The target was an FCP1 homology domain-containing protein from Dyella.

Target sequence: MILYLDFDGVLHAEDVALDAQHRPFLRGPGTLFEHADCLATALAPYPQVAIVLSTNWVRVKSFRYAVQRLPLELRRRVIGATWHSRFAVQDELHFWWLHSASRYDQIVGDVSRRRPRWWLALDDDAHGWPASALAHLVHCDSQHGLGEPRALRQLEERLAAQCAARPSAP

Starting nanobody, numbered sequentially along the chain: EVQLVESGGGLVQAGGSLRLSCAASGFTDSDDFDGWYRQAPGKQRVVVASIDSSGRTYYPDSVKGRFTISRDNAKNTVYLQMNSLKPEDTAVYYCAKLSVESMGRIHWGQGTQVTVSS

Predicted starting complex, target first:
């Protein structure tokens, strides 16, 4: 089972920028990665869930940089990203095409390569998602991310449904 | 705040031409990539032109030779010249901008309608 994890608008508010030293910062209130611990808590019952990064941080900074920002409980789950440096080496226009495509297109490109038994995406960007695929999206509010209780509850419900073969309740 | 505003859409007869403009504000002088996408009724949004920071362009076969993307950095404006238009080019056209300063986020315009009558 794979969780496709965005950073901006999920683990913190969406409006992240780079300063003159190429360091990421939030333009508004909040702290980078402030919701990472609640994600780690939500995943704790499900050690089988792997993470694939679906964040621009991989392209803009690096895969290693992005992974190192995560707390250990999340970092040990990371198996890769939707973007790979081999795309940039082969064709800069091909690379632009991949990154100018919708977030959905980037994720399903990775799904077609990895062929997971089941997958979810955590993202604040619903642009380009066809109605038939919305069951795979836990759509976060861009300002609150997983800090919004409804988004976190939806994630927990989707994880339980996929991983629960629970016996009938008492 | 980053904003993209498309203009230049409208109704044109088959074989005609249109030039779309995308005025950007809230960006610095240097952006990595610009593009034009279109979405026909009942279809997914697809790229029809892109230009990278070095000025290299990409077009899918369906529009290659008919569409030309260009950029005026002094005006922070991206253009799409559409020639030899066909009824199948009818769609809402969106400009898109990938900004390094915004952590590689893609910014979308609201779209402009292009209708090609036979």
């Amino acid at each position: 089972m794979i969780l496709y994890l965005d950073f901006d608008g999920v683990l913190h508010a969406e409006d992240v920028a780079l300063d003159a030293q190429h360091r990421p910062f939030l333009r508004g209130p909040g702290t980078l990665f402030e919701h990472a611990d609640c994600l780690a808590t939500a995943l704790a019952p499900y050690p089988q869930v792997a993470i694939v990064l679906s964040t621009n941080w991989v392209r803009v900074k690096s895969f290693r940089y992005a992974v190192q920002r995560l707390p250990l409980e999340l970092r040990r789950r990371v198996i890769g990203a939707t973007w790979h440096s081999r795309f940039a080496v082969q064709d800069e226009l091909h690379f632009w095409w991949l990154h100018s495509a919708s977030r959905y297109d980037q994720i399903v490109g990775d799904v077609s390569r990895r062929r997971p038994r089941w997958w979810l995406a955590l993202d604040d960007d619903a642009h380009g998602w066809p109605a038939s695929a919305l069951a795979h999206l836990v759509h976060c509010d861009s300002q609150h991310g997983l800090g919004e209780p409804r988004a976190l509850r939806q994630l927990e419900e989707r994880l339980a449904a996929q991983c629960a073969a629970r016996p009938s309740a008492p | 705040e980053v904003q993209l505003v498309e203009s230049g859409g409208g109704l044109v007869q088959a074989g005609g031409s249109l030039r779309l403009s995308c005025a950007a504000s809230g960006f610095t002088d240097s952006d990595d990539f610009d593009g034009w996408y279109r979405q026909a009724p009942g279809k997914q949004r697809v790229v029809v032109a892109s230009i990278d920071s070095s000025g290299r362009t990409y077009y899918p076969d369906s529009v290659k030779g008919r569409f030309t993307i260009s950029r005026d950095n002094a005006k922070n404006t991206v253009y799409l010249q559409m020639n030899s238009l066909k009824p199948e080019d009818t769609a809402v056209y969106y400009c898109a901008k990938l900004s390094v300063e915004s952590m590689g986020r893609i910014h979308w315009g609201q779209g402009t309608q292009v209708t090609v009558s036979s």

All structures and binding outcomes described here were computed, and none was measured in an assay.

## Round 1: I106->T

With I106->T, the variant was predicted to match the starting design as a binder. In CDR3, I106 had only grazed target H99 and A101, whereas threonine packed against target W97 and hydrogen-bonded to it and to the A101 backbone. The pose shifted, adding contacts that included a salt bridge from binder R105 to target D124, but breaking hydrogen bonds to the backbone of target L18 and E14. Gains and losses apparently cancelled, and the start remained the working design.

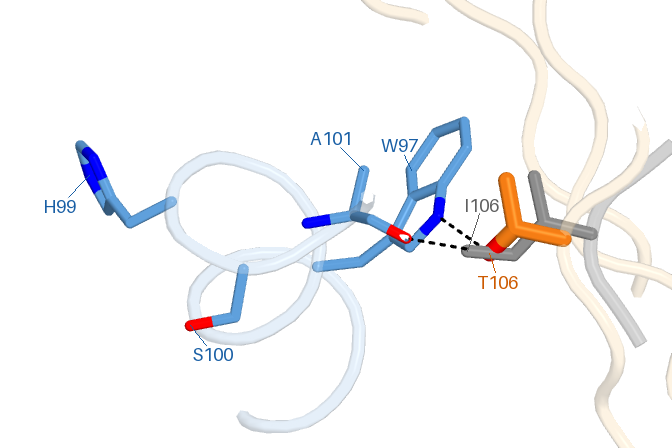
I106->T, with the old side chain in gray, the new one in orange, and target W97, H99, S100 and A101 in blue. Throughout, dashed lines are the polar contacts of just the one model drawn; the text counts only contacts that most of the models share.

## Round 2: M103->Y

Engineered into the working design, M103->Y greatly loosened predicted binding. The CDR3 methionine had nestled among target V16, L18, P24, W57 and V60, with a backbone hydrogen bond to target N56. The tyrosine variant could not be placed reliably, suggesting that this hydrophobic pocket accommodated a rigid, polar-tipped ring poorly.

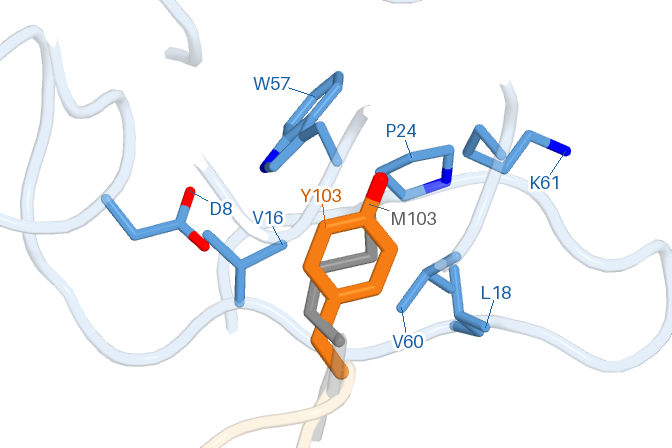
M103->Y among target V16, L18, P24, W57 and V60.

## Round 3: M103->F

For M103->F, modelled binding became far worse. Methionine's pocket contacts gave way to an uncertain binding mode. Since phenylalanine lacks tyrosine's hydroxyl, the bulk or rigidity of the ring was the likelier difficulty in both variants.

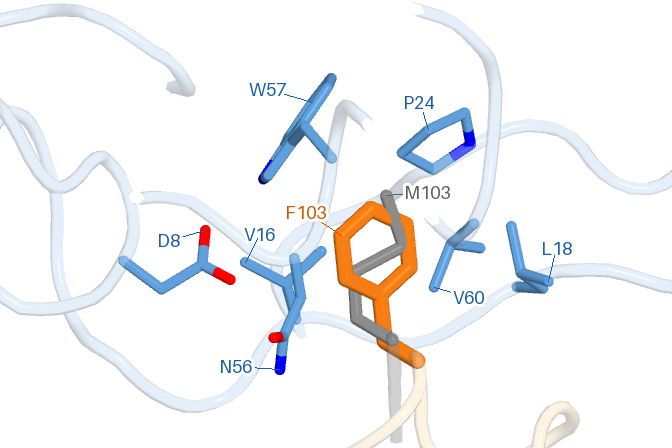
M103->F with target V16, L18, P24, N56, W57 and V60.

## Round 4: R105->P

Set against R105->P, the working design was predicted to be much the better binder. Its CDR3 arginine formed a salt bridge with target D15 and hydrogen bonds to the backbone of target E14 and V16. Proline, which has no charge or hydrogen-bond donor and restricts the loop backbone, yielded no dependable pose.

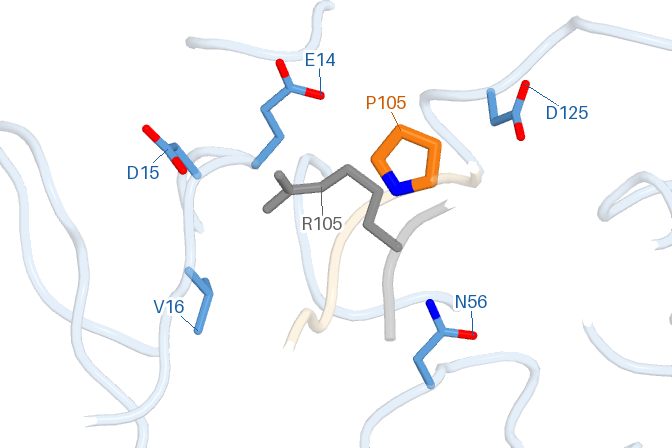
R105->P laid onto the working design's pose, beside target E14, D15 and V16.

## Round 5: T57->V

Introducing T57->V preserved predicted binding. The CDR2 threonine had no persistent target contact, and the similarly sized valine merely brushed target H94. The hydroxyl appeared dispensable, but removing it brought no advantage, so T57 stayed.

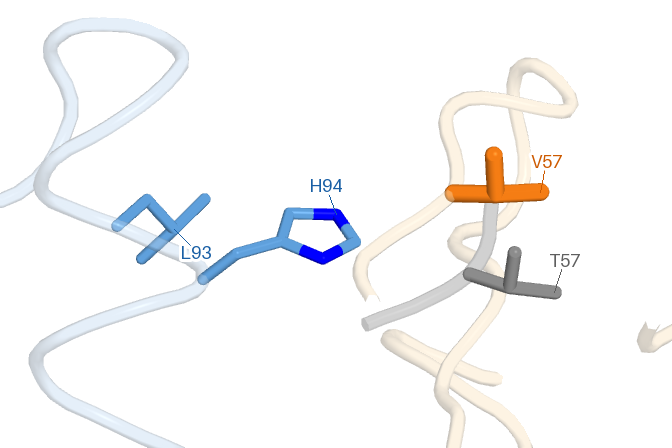
T57->V near target L93 and H94.

## Round 6: M103->I

In the case of M103->I, computed binding fell sharply. Isoleucine is hydrophobic and close to methionine in size, yet no reliable pose emerged to reproduce the packing around target L18 and W57. Together with the aromatic variants, this implied that the pocket favored a flexible, unbranched chain and that hydrophobicity alone was insufficient.

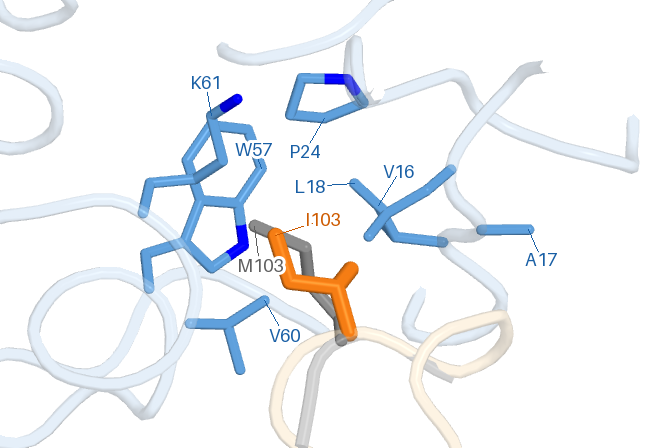
M103->I among target V16, L18, P24, W57 and V60.

## Round 7: T57->S

The T57->S variant was expected to bind about as well as the working design. Neither threonine nor serine engaged the target steadily, although binder S50 gained packing against target L98. Position 57 thus seemed indifferent to losing either its methyl or its hydroxyl, and the mutation was not kept.

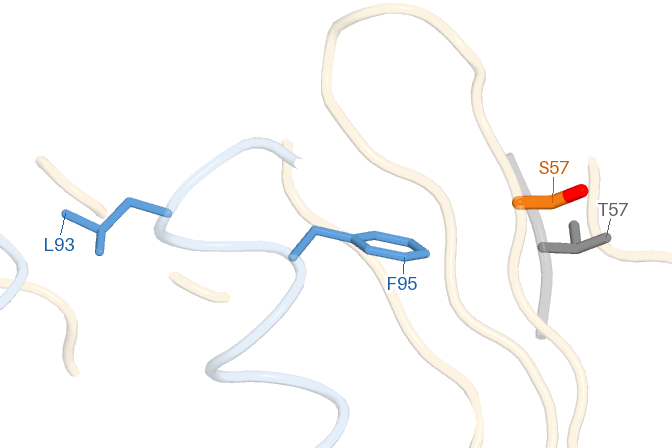
T57->S near target L93 and F95.

## Round 8: D34->F

Built into the working design, D34->F left predicted binding essentially unchanged. Neither residue at this CDR1 position held a contact with the target. Exchanging a charge for an aromatic ring probably achieved little because the ring found no partner, and D34 was retained.

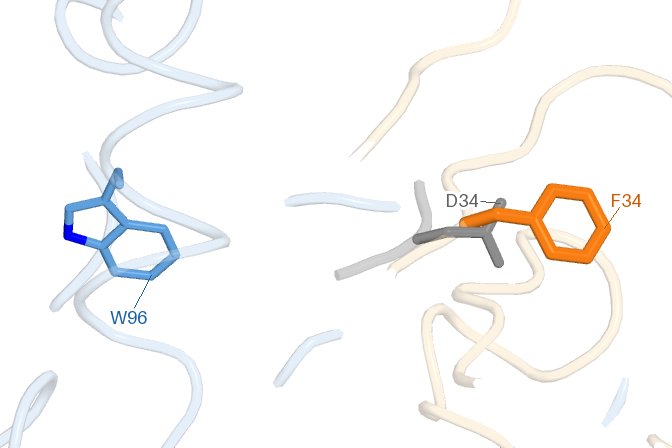
D34->F with target W96.

## Round 9: R105->V

When it came to R105->V, modelled binding deteriorated severely. The short, nonpolar valine could not replace arginine's salt bridge to target D15, and the variant had no well-defined placement. Because valine and proline fared alike, loss of the long, charged hydrogen-bond donor was a more plausible cause than proline's rigidity alone.

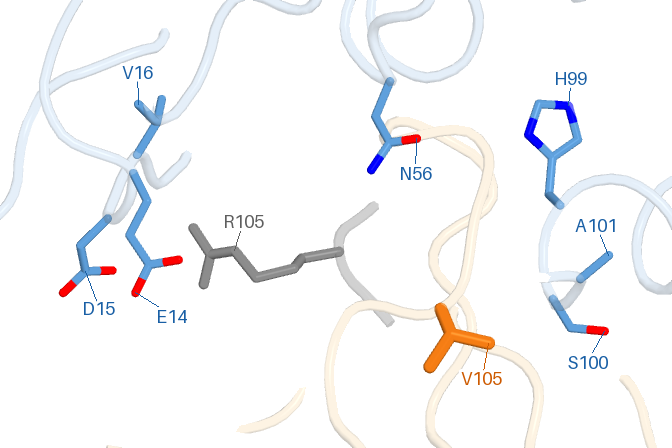
R105->V laid onto the working design's pose, beside target E14, D15 and V16.

## Round 10: D29->F

With D29->F, the variant was predicted to outperform the working design. The CDR1 aspartate had made no lasting contact, whereas phenylalanine rested against target L18 and A20 in a shifted pose. The ring probably helped by covering nonpolar surface next to the pocket occupied by binder M103. D29->F was carried forward into the working design.

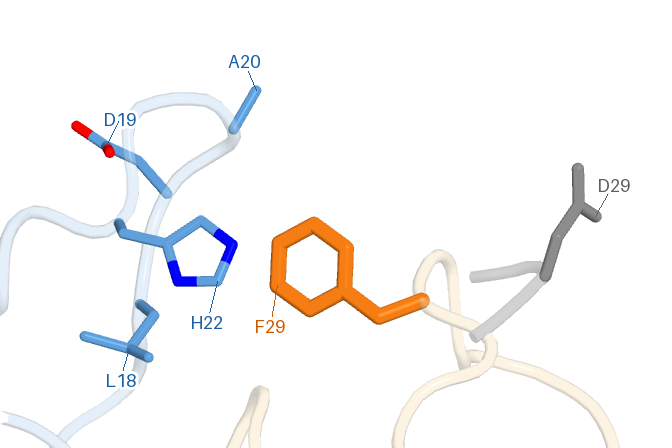
D29->F, with the previous binder laid onto the new pose, beside target L18, D19, A20 and H22.

## Round 11: F33->Y

Added to the new working design, F33->Y maintained computed binding. In the shifted pose, this CDR1 phenylalanine lay against target H99, while tyrosine lay against target W96. One aromatic contact apparently substituted for another, and F33 was kept.

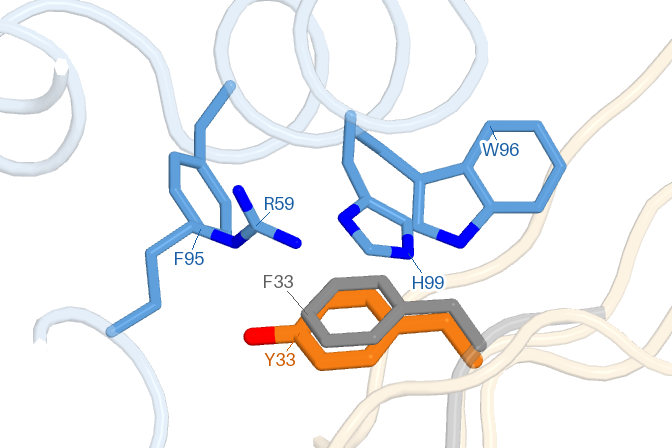
F33->Y with target R59, F95, W96 and H99.

## Round 12: S102->Y

For S102->Y, predicted binding improved. The small CDR3 serine had only skimmed target V16, A17 and R27, but tyrosine packed against A17 and R27. A broad ring suits both an alanine methyl and the flat end of an arginine, and the added packing seemed to outweigh a lost backbone hydrogen bond between binder G104 and target N56. The mutation joined D29->F in the working design.

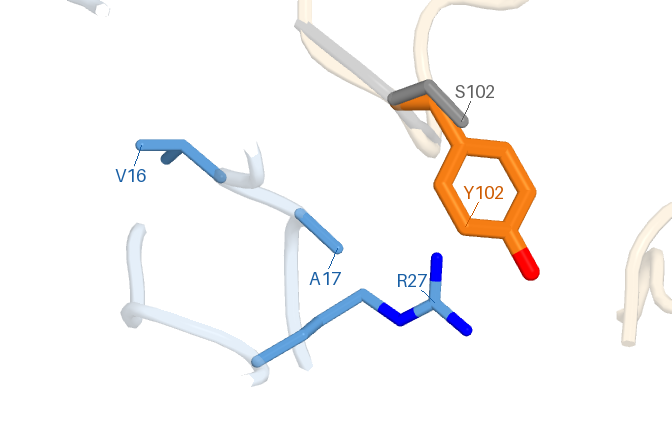
S102->Y beside target V16, A17 and R27.

## Round 13: I106->K

Carrying I106->K, the variant surpassed the working design in modelled binding. Isoleucine had made glancing contact with target H99, and lysine likewise only brushed target L98 and H99, so the local contacts did not explain the gain. Elsewhere, binder F33 gained packing against target L98, while framework Y37 hydrogen-bonded to target H99 and framework V47 packed against it. Lysine may therefore have helped indirectly, by letting the nanobody settle against this target helix. The mutation was adopted.

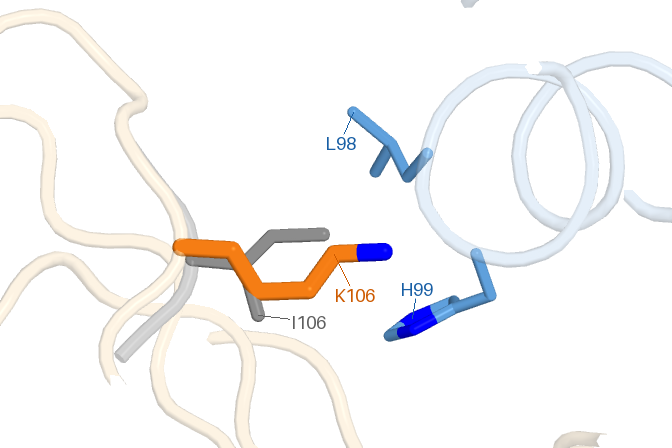
I106->K beside target L98 and H99.

## Round 14: K106->S

Engineered into the working design, K106->S weakened predicted binding. Serine gave up lysine's light contact with target L98 and H99, and binder F33 lost its packing against target H94, although binder G104 regained its hydrogen bond to target N56. With threonine having only matched isoleucine earlier, lysine's length or charge seemed more relevant than polarity alone. K106 stayed.

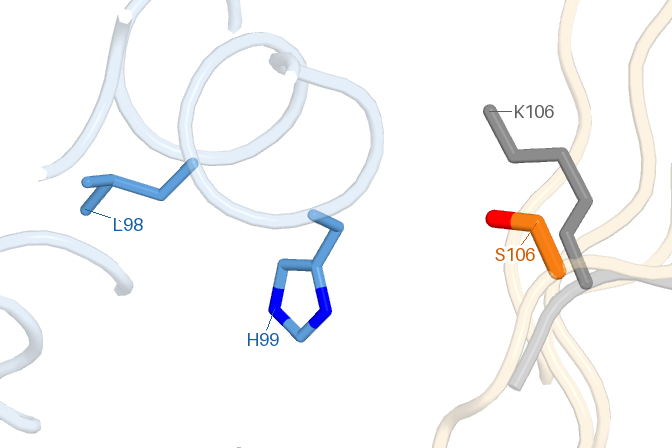
K106->S beside target L98 and H99.

## Round 15: M103->Y

When M103->Y was tried in the updated working design, computed binding became far worse. This time tyrosine retained methionine's contacts and also reached target A17 and K61, while binder R56 gained a hydrogen bond to target H94. However, binder R105 lost its hydrogen bonds to the backbone of target E14 and V16. Accommodating the ring may have displaced this neighboring anchor, a cost that broader packing did not repay. M103 was retained.

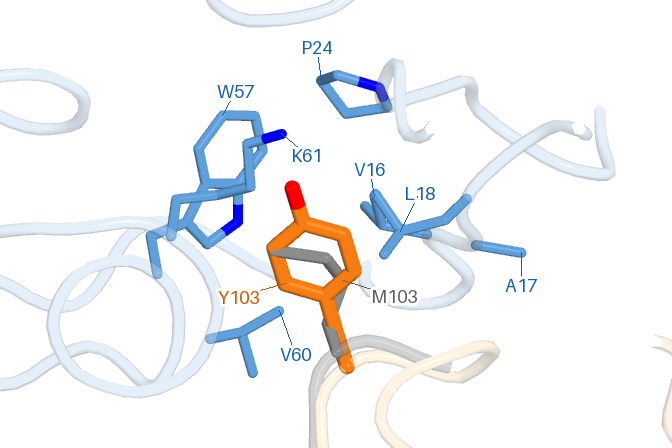
M103->Y among target V16, A17, L18, P24, W57, V60 and K61.

## Round 16: R56->F

With R56->F, the variant was predicted to equal the working design. The CDR2 arginine had packed against target D91 and formed a salt bridge with it, whereas phenylalanine only grazed target Q90. New contacts may have compensated: binder D52 hydrogen-bonded to target Q90, and binder Y58 and R105 packed against target E92 and E14, respectively. The mutation was not carried forward.

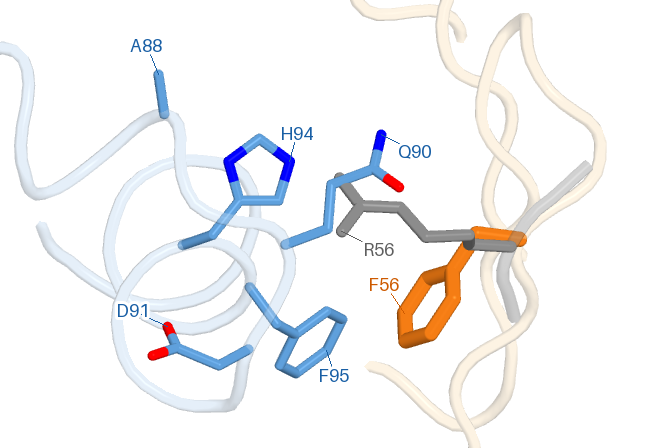
R56->F near target Q90, D91, H94 and F95.

## Round 17: F33->Y

Introduced into this later working design, F33->Y again preserved modelled binding. Phenylalanine had contacted target H94 and L98. Tyrosine kept only the L98 contact, while binder V47 gained packing against target F95. The hydroxyl offered no evident benefit in either background, and F33 remained.

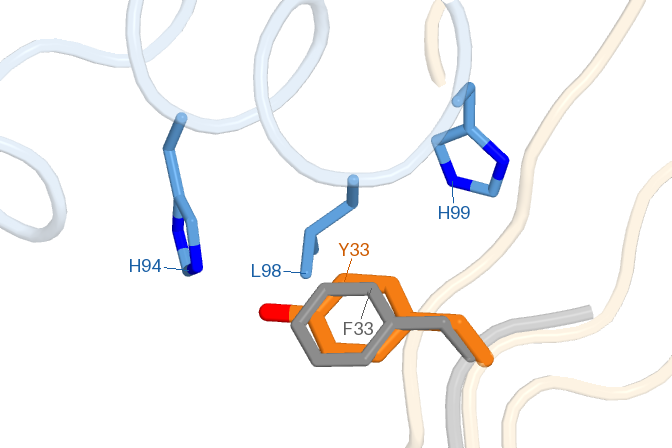
F33->Y with target H94, L98 and H99.

## Round 18: E101->L

As for E101->L, predicted binding declined. The CDR3 leucine preserved glutamate's main-chain hydrogen bond to the backbone of target L18 and added packing against that residue. At the same time, binder F29 lost its contacts with target L18 and H22. Leucine and phenylalanine may have competed for the same nonpolar surface, and E101 was kept.

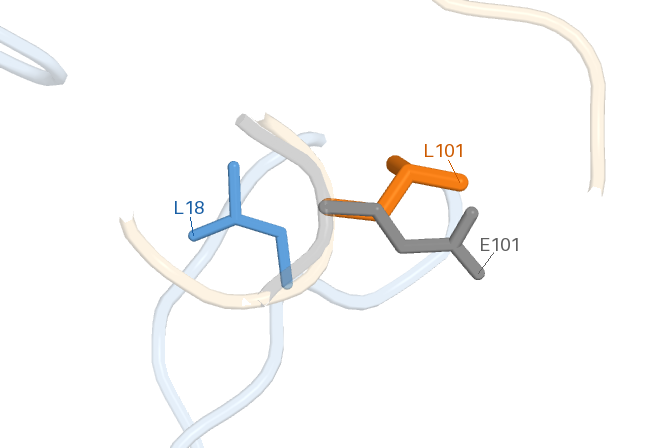
E101->L beside target L18.

## The resulting design and the target's preferences

The best design of the series carried D29->F/S102->Y/I106->K. It was predicted to bind far better than the start, with moderate confidence in the modelled interface.

Final sequence: EVQLVESGGGLVQAGGSLRLSCAASGFTFSDDFDGWYRQAPGKQRVVVASIDSSGRTYYPDSVKGRFTISRDNAKNTVYLQMNSLKPEDTAVYYCAKLSVEYMGRKHWGQGTQVTVSS

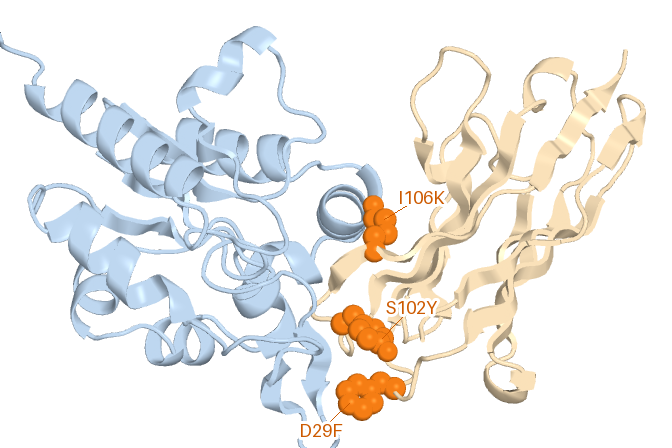
The whole final complex, with the target in pale blue, the binder in pale orange and the side chains of D29->F/S102->Y/I106->K as orange spheres.

Above all, the predictions favored a CDR3 anchored by a flexible, unbranched methionine at 103, in the pocket of target V16, L18, P24, W57 and V60, and by an arginine at 105, paired with target D15 and the adjacent backbone. Around these anchors, they favored aromatic rings where there was surface to cover: binder F29 against target L18 and H22, and binder Y102 against target A17 and R27. Lysine was the preferred residue among those tried at binder position 106, despite making little direct contact.

The other side of the modelled interface lay along a target helix. Binder F33 met target H94 and L98, binder Y37, V47 and S50 gathered around target H99, and binder Y58 rested on target F95. Either phenylalanine or tyrosine served at binder position 33, and the mutations tried at 34, 56 and 57 made little difference.

The predictions strongly disfavored aromatic or branched replacements for binder M103 and nonpolar replacements for binder R105. They also disfavored shortening binder K106 to serine and placing leucine at binder position 101, where a new contact came at the apparent expense of F29.